# Side-chain swaps in a minibinder against a DUF6193 family protein

The starting design is a 63-residue minibinder that lays one of its strands alongside a strand of its target, a DUF6193 family natural product biosynthesis protein from Actinomycetes. Every structure and binding outcome here is predicted, and none has been measured.

Target sequence: MDDELRQSWEWQLQAAQDFDDSCDNDRTWPPPILTALVTAVHATTLRRLHPFTSHARLCLSTGPRCWEAGVTDAPAFVSLDLEGHYNVWSGDPYTNSPTLVLEAVDADQAAAELERLLIAWA

Starting binder sequence: MKVKEVSRVENHIIIEFDGGSAVYLASEMLDVIEGYSFSEDLYILSEEEYNKVIKKARELLKQ

Co-folded model of the target and the binder:
């Protein structure tokens, strides 16, 4: 794992912890469950990809700046809902037709399914 | 948590932090600015940083 990849995960975990720690617990959206998700995904082979967030979605890409030429977003992501569940989607988070693959699961289940969807990607 | 840059690429608003990033559809960012939606990425900012991001995002959304 190169330094830039390691640093992006460290940053993402710190940002998730900052959010979870600052939440007043029960009225924010997303609920304070971001650290658990980031930790679970990092514990899989998906740590080879760079994390980023997109409006209550945890996304992955092939480089630290997903908007740069030659960097590609992974075709699956995890979203949080108003109920505090993790949902796993296949497809691009920016299109209007990603496919819901797994609904209302915990962080370890979401990470495992995301890994399954992306096992051969990139 | 410090914001390094706010920019726009096509229909996306990019919030670049010191070691990470967040990417929003222009419509999603507008909903956040107008108070119809919440942003975990902006919630962790100081009031000063939040206001700078919102001001820049509004300018970019007018393009």
């Amino acid at each position: 794992m190169d330094d830039e990849l390691r640093q992006s995960w460290e940053w993402q975990l710190q940002a998730a912890q900052d959010f979870d720690d600052s939440c007043d617990n029960d009225r924010t959206w997303p609920p304070p469950i971001l650290t658990a998700l980031v930790t679970a995904v990092h514990a899989t082979t998906l740590r080879r990809l760079h994390p980023f967030t997109s409006h209550a979605r945890l996304c992955l890409s092939t480089g630290p700046r997903c908007w740069e030429a030659g960097v590609t977003d992974a075709p699956a992501f995890v979203s949080l809902d108003l109920e505090g569940h993790y949902n796993v989607w296949s497809g691009d988070p920016y299109t209007n037709s990603p496919t819901l693959v797994l609904e209302a699961v915990d962080a370890d289940q979401a990470a495992a399914e995301l890994e399954r969807l992306l096992i051969a990607w990139a | 948590m410090k914001v390094k840059e706010v920019s726009r690429v096509e229909n996306h608003i990019i919030i670049e932090f010191d070691g990470g990033s967040a990417v929003y559809l222009a419509s999603e960012m507008l909903d956040v600015i107008e108070g119809y939606s919440f942003s975990e990425d902006l919630y962790i900012l100081s009031e000063e940083e939040y206001n700078k991001v919102i001001k820049k995002a509004r300018e970019l959304l007018k393009q």

Binder Val23 joins the strands through a backbone hydrogen bond with target Thr53, while neighboring binder side chains cover target Trp67 and Tyr94. From a helix, binder Glu28 reaches target His55 and Arg57. A binder loop carrying Phe38, Glu40, Tyr43 and Ile44 gathers around Phe19 on a target helix. Each design below is made from the current lead, initially this one, and all swaps are in the binder.

## Design 1: phenylalanine 17 to leucine, valine 23 to alanine

On adjacent binder strands, Phe17 rests against target Trp11, and Val23 against target Phe52 and Tyr94. The design comes out far behind in the prediction. No reliable bound arrangement emerges, perhaps because the smaller side chains cover these aromatic rings poorly.

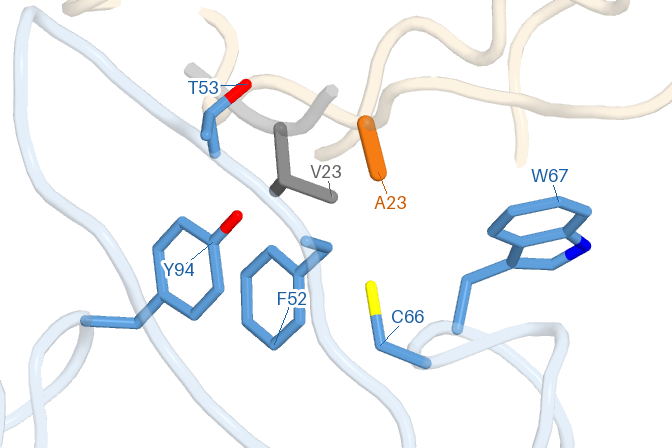
Valine 23 (gray) to alanine (orange), with target residues including Phe52, Thr53 and Tyr94 in blue. Only one of the repeated predictions is pictured each time, with dashes for its possible hydrogen bonds; the discussion ignores those that don't recur across predictions.

## Design 2: tyrosine 43 to glutamine

In the binder loop, Tyr43 lies against target Phe19, Ser22 and Cys23. Predicted binding is improved, and this becomes the current lead. Glutamine stays on target Phe19 and adds a hydrogen bond to target Ser22, which may outweigh the lost ring contact.

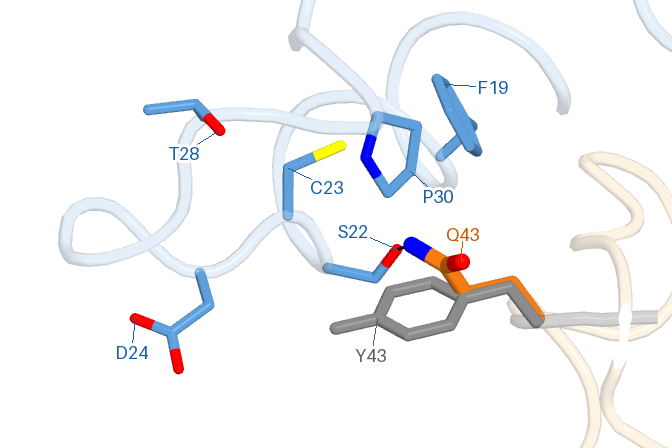
Tyrosine 43 to glutamine, beside target Phe19, Ser22 and Cys23.

## Design 3: glutamate 28 to alanine, glutamate 40 to aspartate

Binder Glu28 forms a salt bridge with target Arg57, and binder Glu40 hydrogen-bonds to the backbone of target Ala56. The modelled interface deteriorates sharply, leaving the binder's placement uncertain. Alanine cannot pair with arginine and aspartate may be too short to reach the backbone, so either could be responsible.

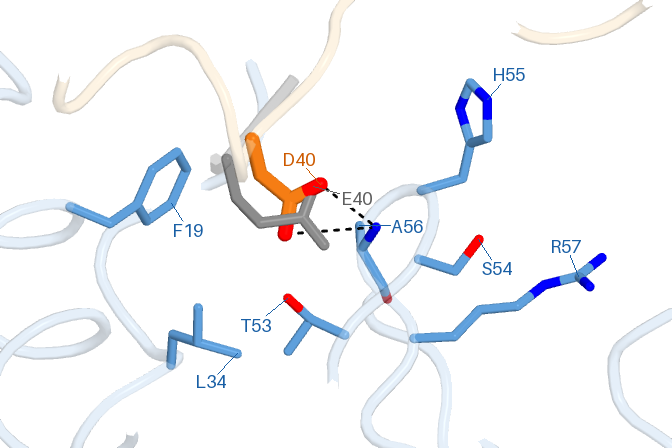
Glutamate 40 to aspartate, near target Phe19, Leu34 and Ala56.

## Design 4: isoleucine 44 to leucine

Binder Ile44 sits on the target helix at Ala15, Asp18 and Phe19. The swap is expected to hurt badly. Leucine touches the same residues, although binder Met1 loses target Gln14 and Ala15. Branching may matter here, but the contacts hardly explain so large an effect.

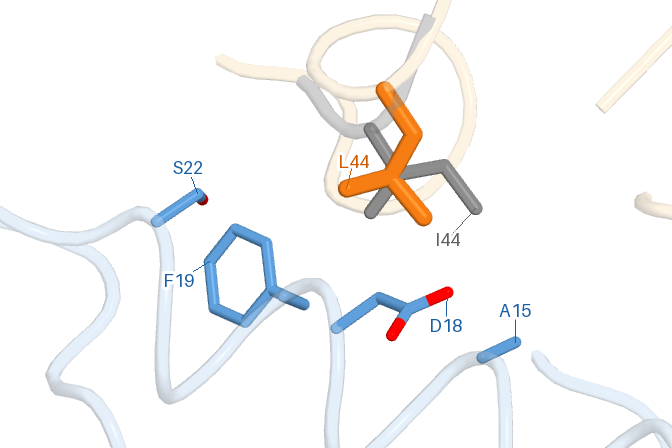
Isoleucine 44 to leucine, with target Ala15, Asp18 and Phe19.

## Design 5: glutamate 28 to tyrosine, glutamine 43 to leucine

Binder Glu28 pairs with target Arg57, while binder Gln43 meets target Phe19 and Ser22. Predicted binding is greatly reduced. Tyrosine touches target His55 without a salt bridge, and leucine shifts to target Arg27 and Pro30. The loss of polar links is a likely cause.

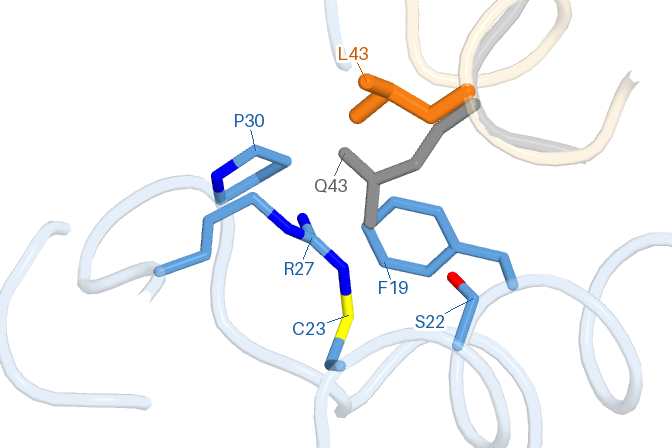
Glutamine 43 to leucine, among target Phe19, Ser22, Arg27 and Pro30.

## Design 6: glutamate 28 to methionine

Binder Glu28 leans on target His55 as it pairs with target Arg57. This design falls far behind in the prediction and has no dependable docking position. Methionine is similar in length but uncharged, suggesting that the charge matters.

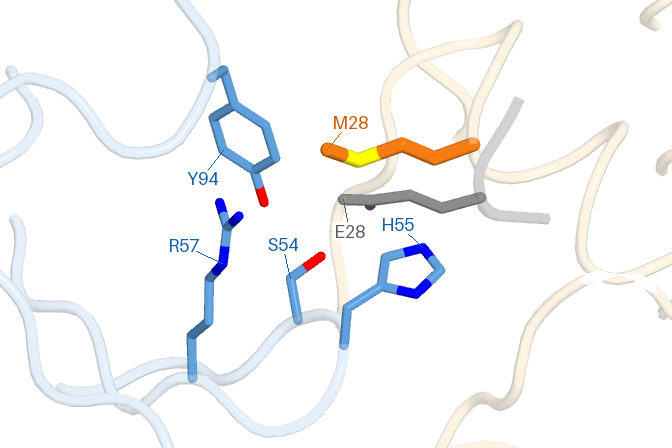
Glutamate 28 to methionine, near target His55 and Arg57.

## Design 7: isoleucine 14 to valine, glutamate 40 to tyrosine

Ile14, on a binder strand, contacts target Trp67, and binder Glu40 lies along target Phe19 and Leu34. The modelled interface deteriorates greatly. Those contacts persist and tyrosine also reaches target Leu80, but the hydrogen bond to target Ala56 disappears, possibly the costlier change.

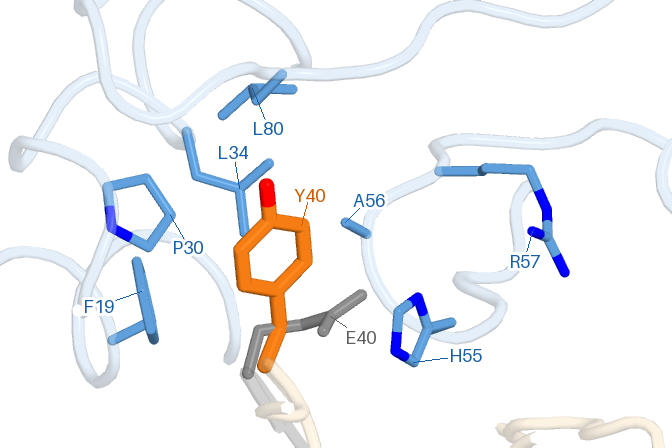
Glutamate 40 to tyrosine, with target Phe19, Leu34, Ala56 and Leu80.

## Design 8: glutamate 40 to leucine, aspartate 41 to asparagine

These binder loop acids hydrogen-bond to target Ala56 and Thr53, respectively. Together the swaps are expected to hurt severely. Asparagine keeps its bond, whereas leucine loses glutamate's and gains a backbone bond with target His55, apparently an inadequate substitute.

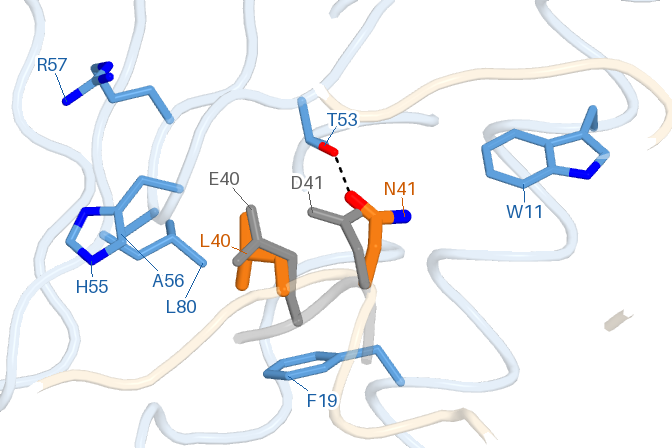
Glutamate 40 to leucine and aspartate 41 to asparagine, near target Thr53, His55 and Ala56.

## Design 9: isoleucine 44 to lysine

Binder Ile44 covers target Ala15 and Phe19, beside target Asp18. Predicted binding is much reduced, and no convincing complex forms. Although lysine could in principle pair with the aspartate, this patch probably prefers a compact nonpolar group.

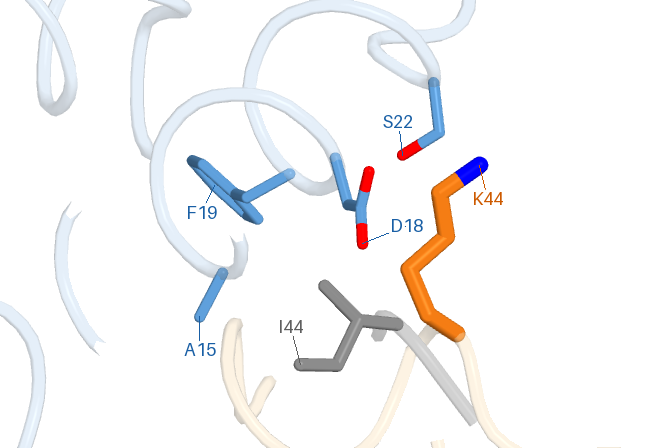
Isoleucine 44 to lysine, beside target Ala15, Asp18 and Phe19.

## Design 10: leucine 25 to proline, glutamine 43 to tyrosine

Leu25, on the binder's pairing strand, contacts target Tyr94, and binder Gln43 hydrogen-bonds to target Ser22. The design comes out ahead in the prediction, and both swaps pass into the current lead.

Proline only grazes target Ser54 and Arg57. The restored tyrosine covers target Phe19, Ser22 and Cys23 and bonds to the backbone of that serine. Binder Ser21 gains a backbone bond with target Thr53, while target His55 gains a hydrogen bond with binder Glu28 and contact with binder Val32. Proline restricts backbone motion, so it may help by positioning its neighbors.

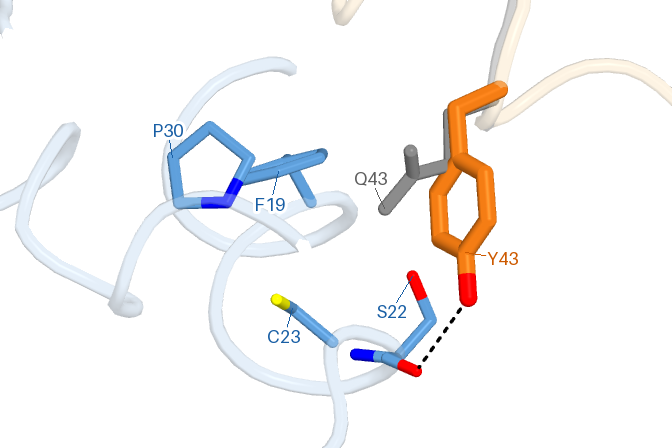
Glutamine 43 to tyrosine, with target Phe19, Ser22 and Cys23.

## Design 11: methionine 1 to leucine, glycine 19 to arginine

Binder Met1 touches target Trp11 and Ala15, and Gly19, in a binder loop, brushes the same tryptophan. The modelled interface deteriorates steeply. Arginine meets target Trp11 and forms a salt bridge with target Asp18, but leucine finds no lasting contact and binder Phe17 leaves the tryptophan. The new charge pair seems not to repay the disturbed packing.

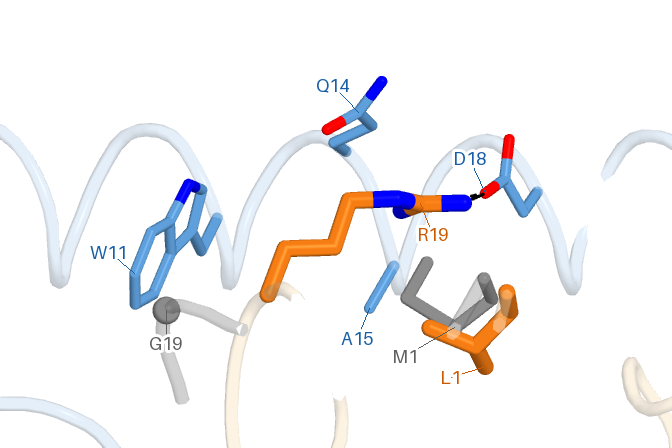
Methionine 1 to leucine and glycine 19 to arginine, near target Trp11, Ala15 and Asp18.

## Design 12: tyrosine 24 to glutamine, glutamate 40 to aspartate

Binder Tyr24, on the pairing strand, lies over target Ser54 and His55, and binder Glu40 bonds to target Ala56. The prediction puts this design far behind, without a trustworthy placement. The lost ring, the shortened acid or both may be at fault.

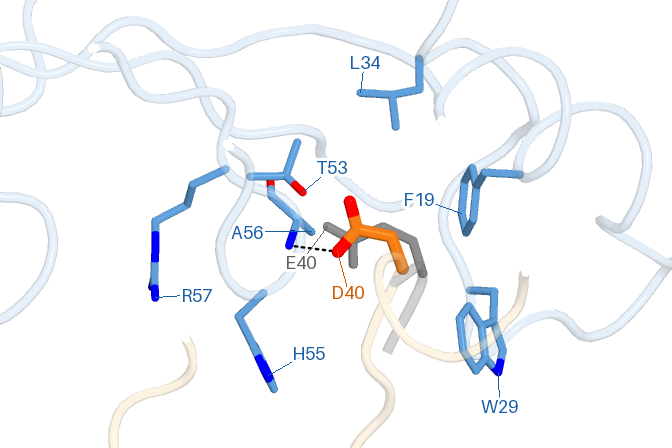
Glutamate 40 to aspartate, among target Phe19, His55 and Ala56.

## Design 13: proline 25 to leucine, glutamate 40 to isoleucine

Binder Pro25 skims target Ser54 and Arg57, while binder Glu40 contacts target Phe19, Leu34 and Ala56. Predicted binding is strongly reduced. Leucine regains target Tyr94 and isoleucine reaches target Leu80. The hydrogen bond to target Ala56 vanishes, however, as does that between binder Ser21 and target Thr53, and these losses may outweigh the added nonpolar contact.

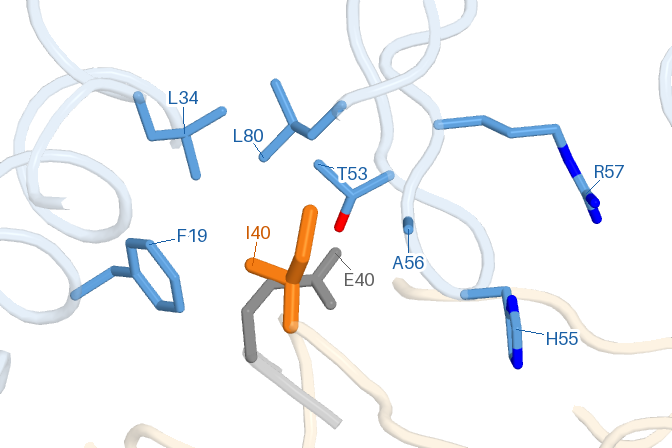
Glutamate 40 to isoleucine, with target Phe19, Leu34, Ala56 and Leu80.

## Design 14: glutamate 40 to tyrosine

Binder Glu40 runs past target Phe19 and Leu34 to the backbone of target Ala56. By itself, this swap is expected to hurt greatly. Tyrosine touches the same residues without the hydrogen bond, suggesting that filling the space is not enough.

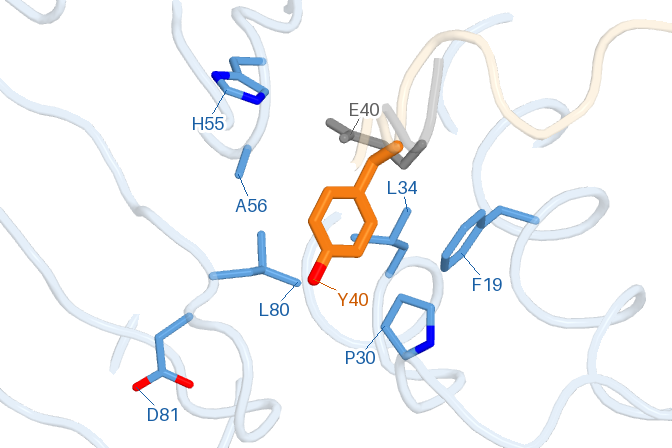
Glutamate 40 to tyrosine, beside target Phe19, Leu34 and Ala56.

## Design 15: aspartate 18 to tyrosine, glutamate 28 to histidine

The binder's own Asp18, in a loop, lightly touches target Trp11, and binder Glu28 engages target His55 and Arg57. The design lands far behind in the prediction, its orientation unresolved. Histidine's lack of negative charge could explain this, though the tyrosine may contribute.

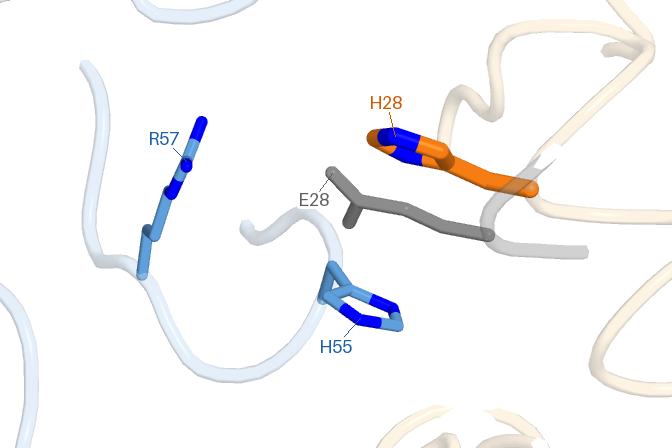
Glutamate 28 to histidine, with target His55 and Arg57.

## Design 16: glutamate 28 to tryptophan, tyrosine 43 to aspartate

Binder Glu28 bonds to target His55 and Arg57, and binder Tyr43 covers target Phe19, Ser22 and Cys23. The modelled interface deteriorates severely. Tryptophan spreads across target Ser54, His55, Arg57 and Tyr94 without a salt bridge, while aspartate scarcely reaches target Phe19. Both swaps plausibly carry a cost.

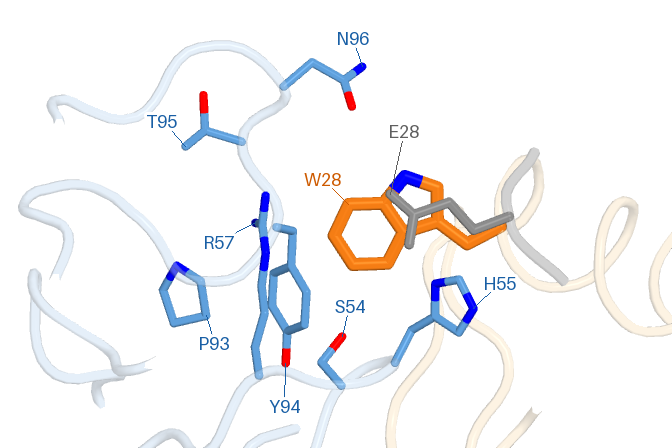
Glutamate 28 to tryptophan, among target Ser54, His55, Arg57 and Tyr94.

## Design 17: phenylalanine 17 to valine, isoleucine 44 to arginine

Binder Phe17 and Ile44 face the target helix, at Trp11 and at Ala15, Asp18 and Phe19, respectively. Predicted binding is sharply reduced, with no clear bound position. Shrinking one side chain and charging the other probably weakens the nonpolar cover of this helix.

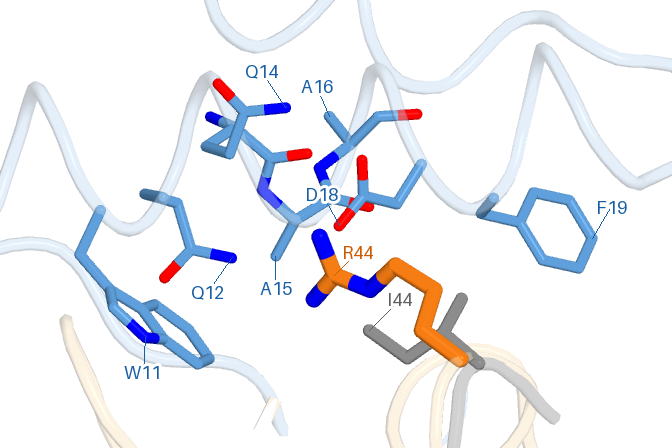
Isoleucine 44 to arginine, overlaid on the earlier design's pose near target Ala15, Asp18 and Phe19.

## Design 18: glutamate 28 to leucine

Binder Glu28 hydrogen-bonds to target His55 and pairs with target Arg57. Leucine is expected to hurt a great deal. It still touches the histidine but makes neither polar link, supporting the inference that this site needs a carboxylate.

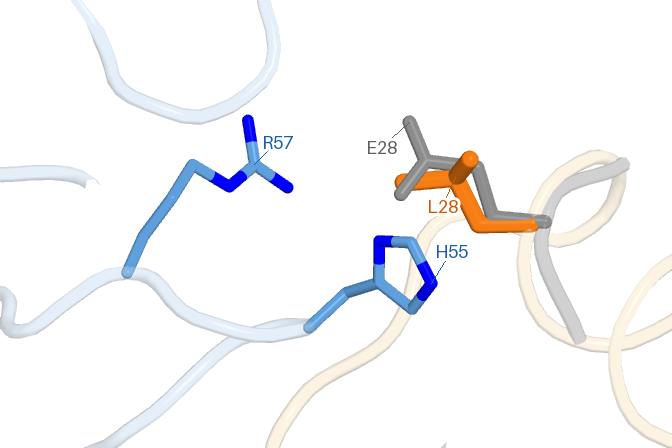
Glutamate 28 to leucine, beside target His55 and Arg57.

## Design 19: glutamate 40 to proline

Binder Glu40 rests on target Phe19 and Leu34 and bonds to target Ala56. The design comes out far behind in the prediction. Proline touches target Phe19 and Ala56 but loses target Leu34 and the hydrogen bond, presumably for lack of reach and a polar tip.

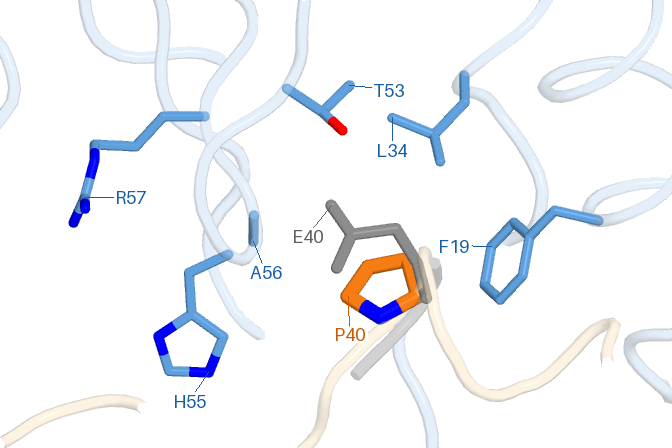
Glutamate 40 to proline, near target Phe19, Leu34 and Ala56.

## The net swap: leucine 25 to proline

Design 10 is the best overall, with this sequence: MKVKEVSRVENHIIIEFDGGSAVYPASEMLDVIEGYSFSEDLYILSEEEYNKVIKKARELLKQ

Its interface is confidently modelled, and its predicted binding is greatly improved over the start. Because binder position 43 returns to tyrosine, Pro25 is the only difference between them and so accounts for the gain, probably indirectly.

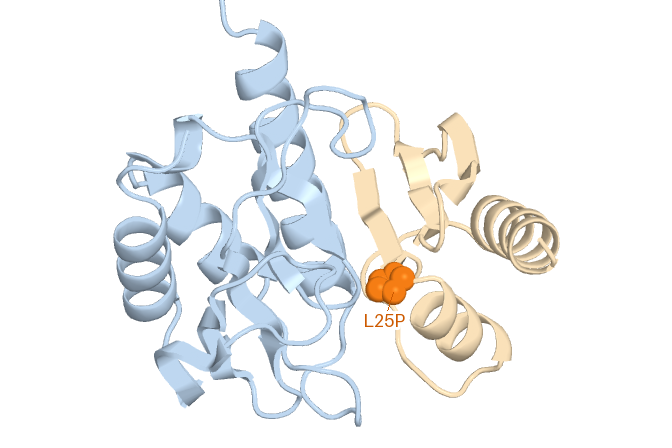
The whole final complex, with the target pale blue, the binder pale orange and the leucine 25 to proline swap as orange spheres.

## What this target wants from a binder

The predictions favor a binder strand that pairs with target Thr53 through Ser21 and Val23, followed by Tyr24 over target His55 and proline at binder position 25. They favor glutamate at binder position 28, for target His55 and Arg57, and at binder position 40, where it both packs and reaches the backbone of target Ala56.

Along the target helix, the favored design keeps binder Met1 and Phe17 on target Trp11, and binder Phe38 and Ile44 on target Phe19. Binder position 43 accommodates tyrosine or glutamine, each able to touch that phenylalanine and hydrogen-bond to target Ser22.

The predictions argue against leucine or a positive charge at binder position 44, and against trading either glutamate for a nonpolar or aromatic side chain, even one that touches more of the target.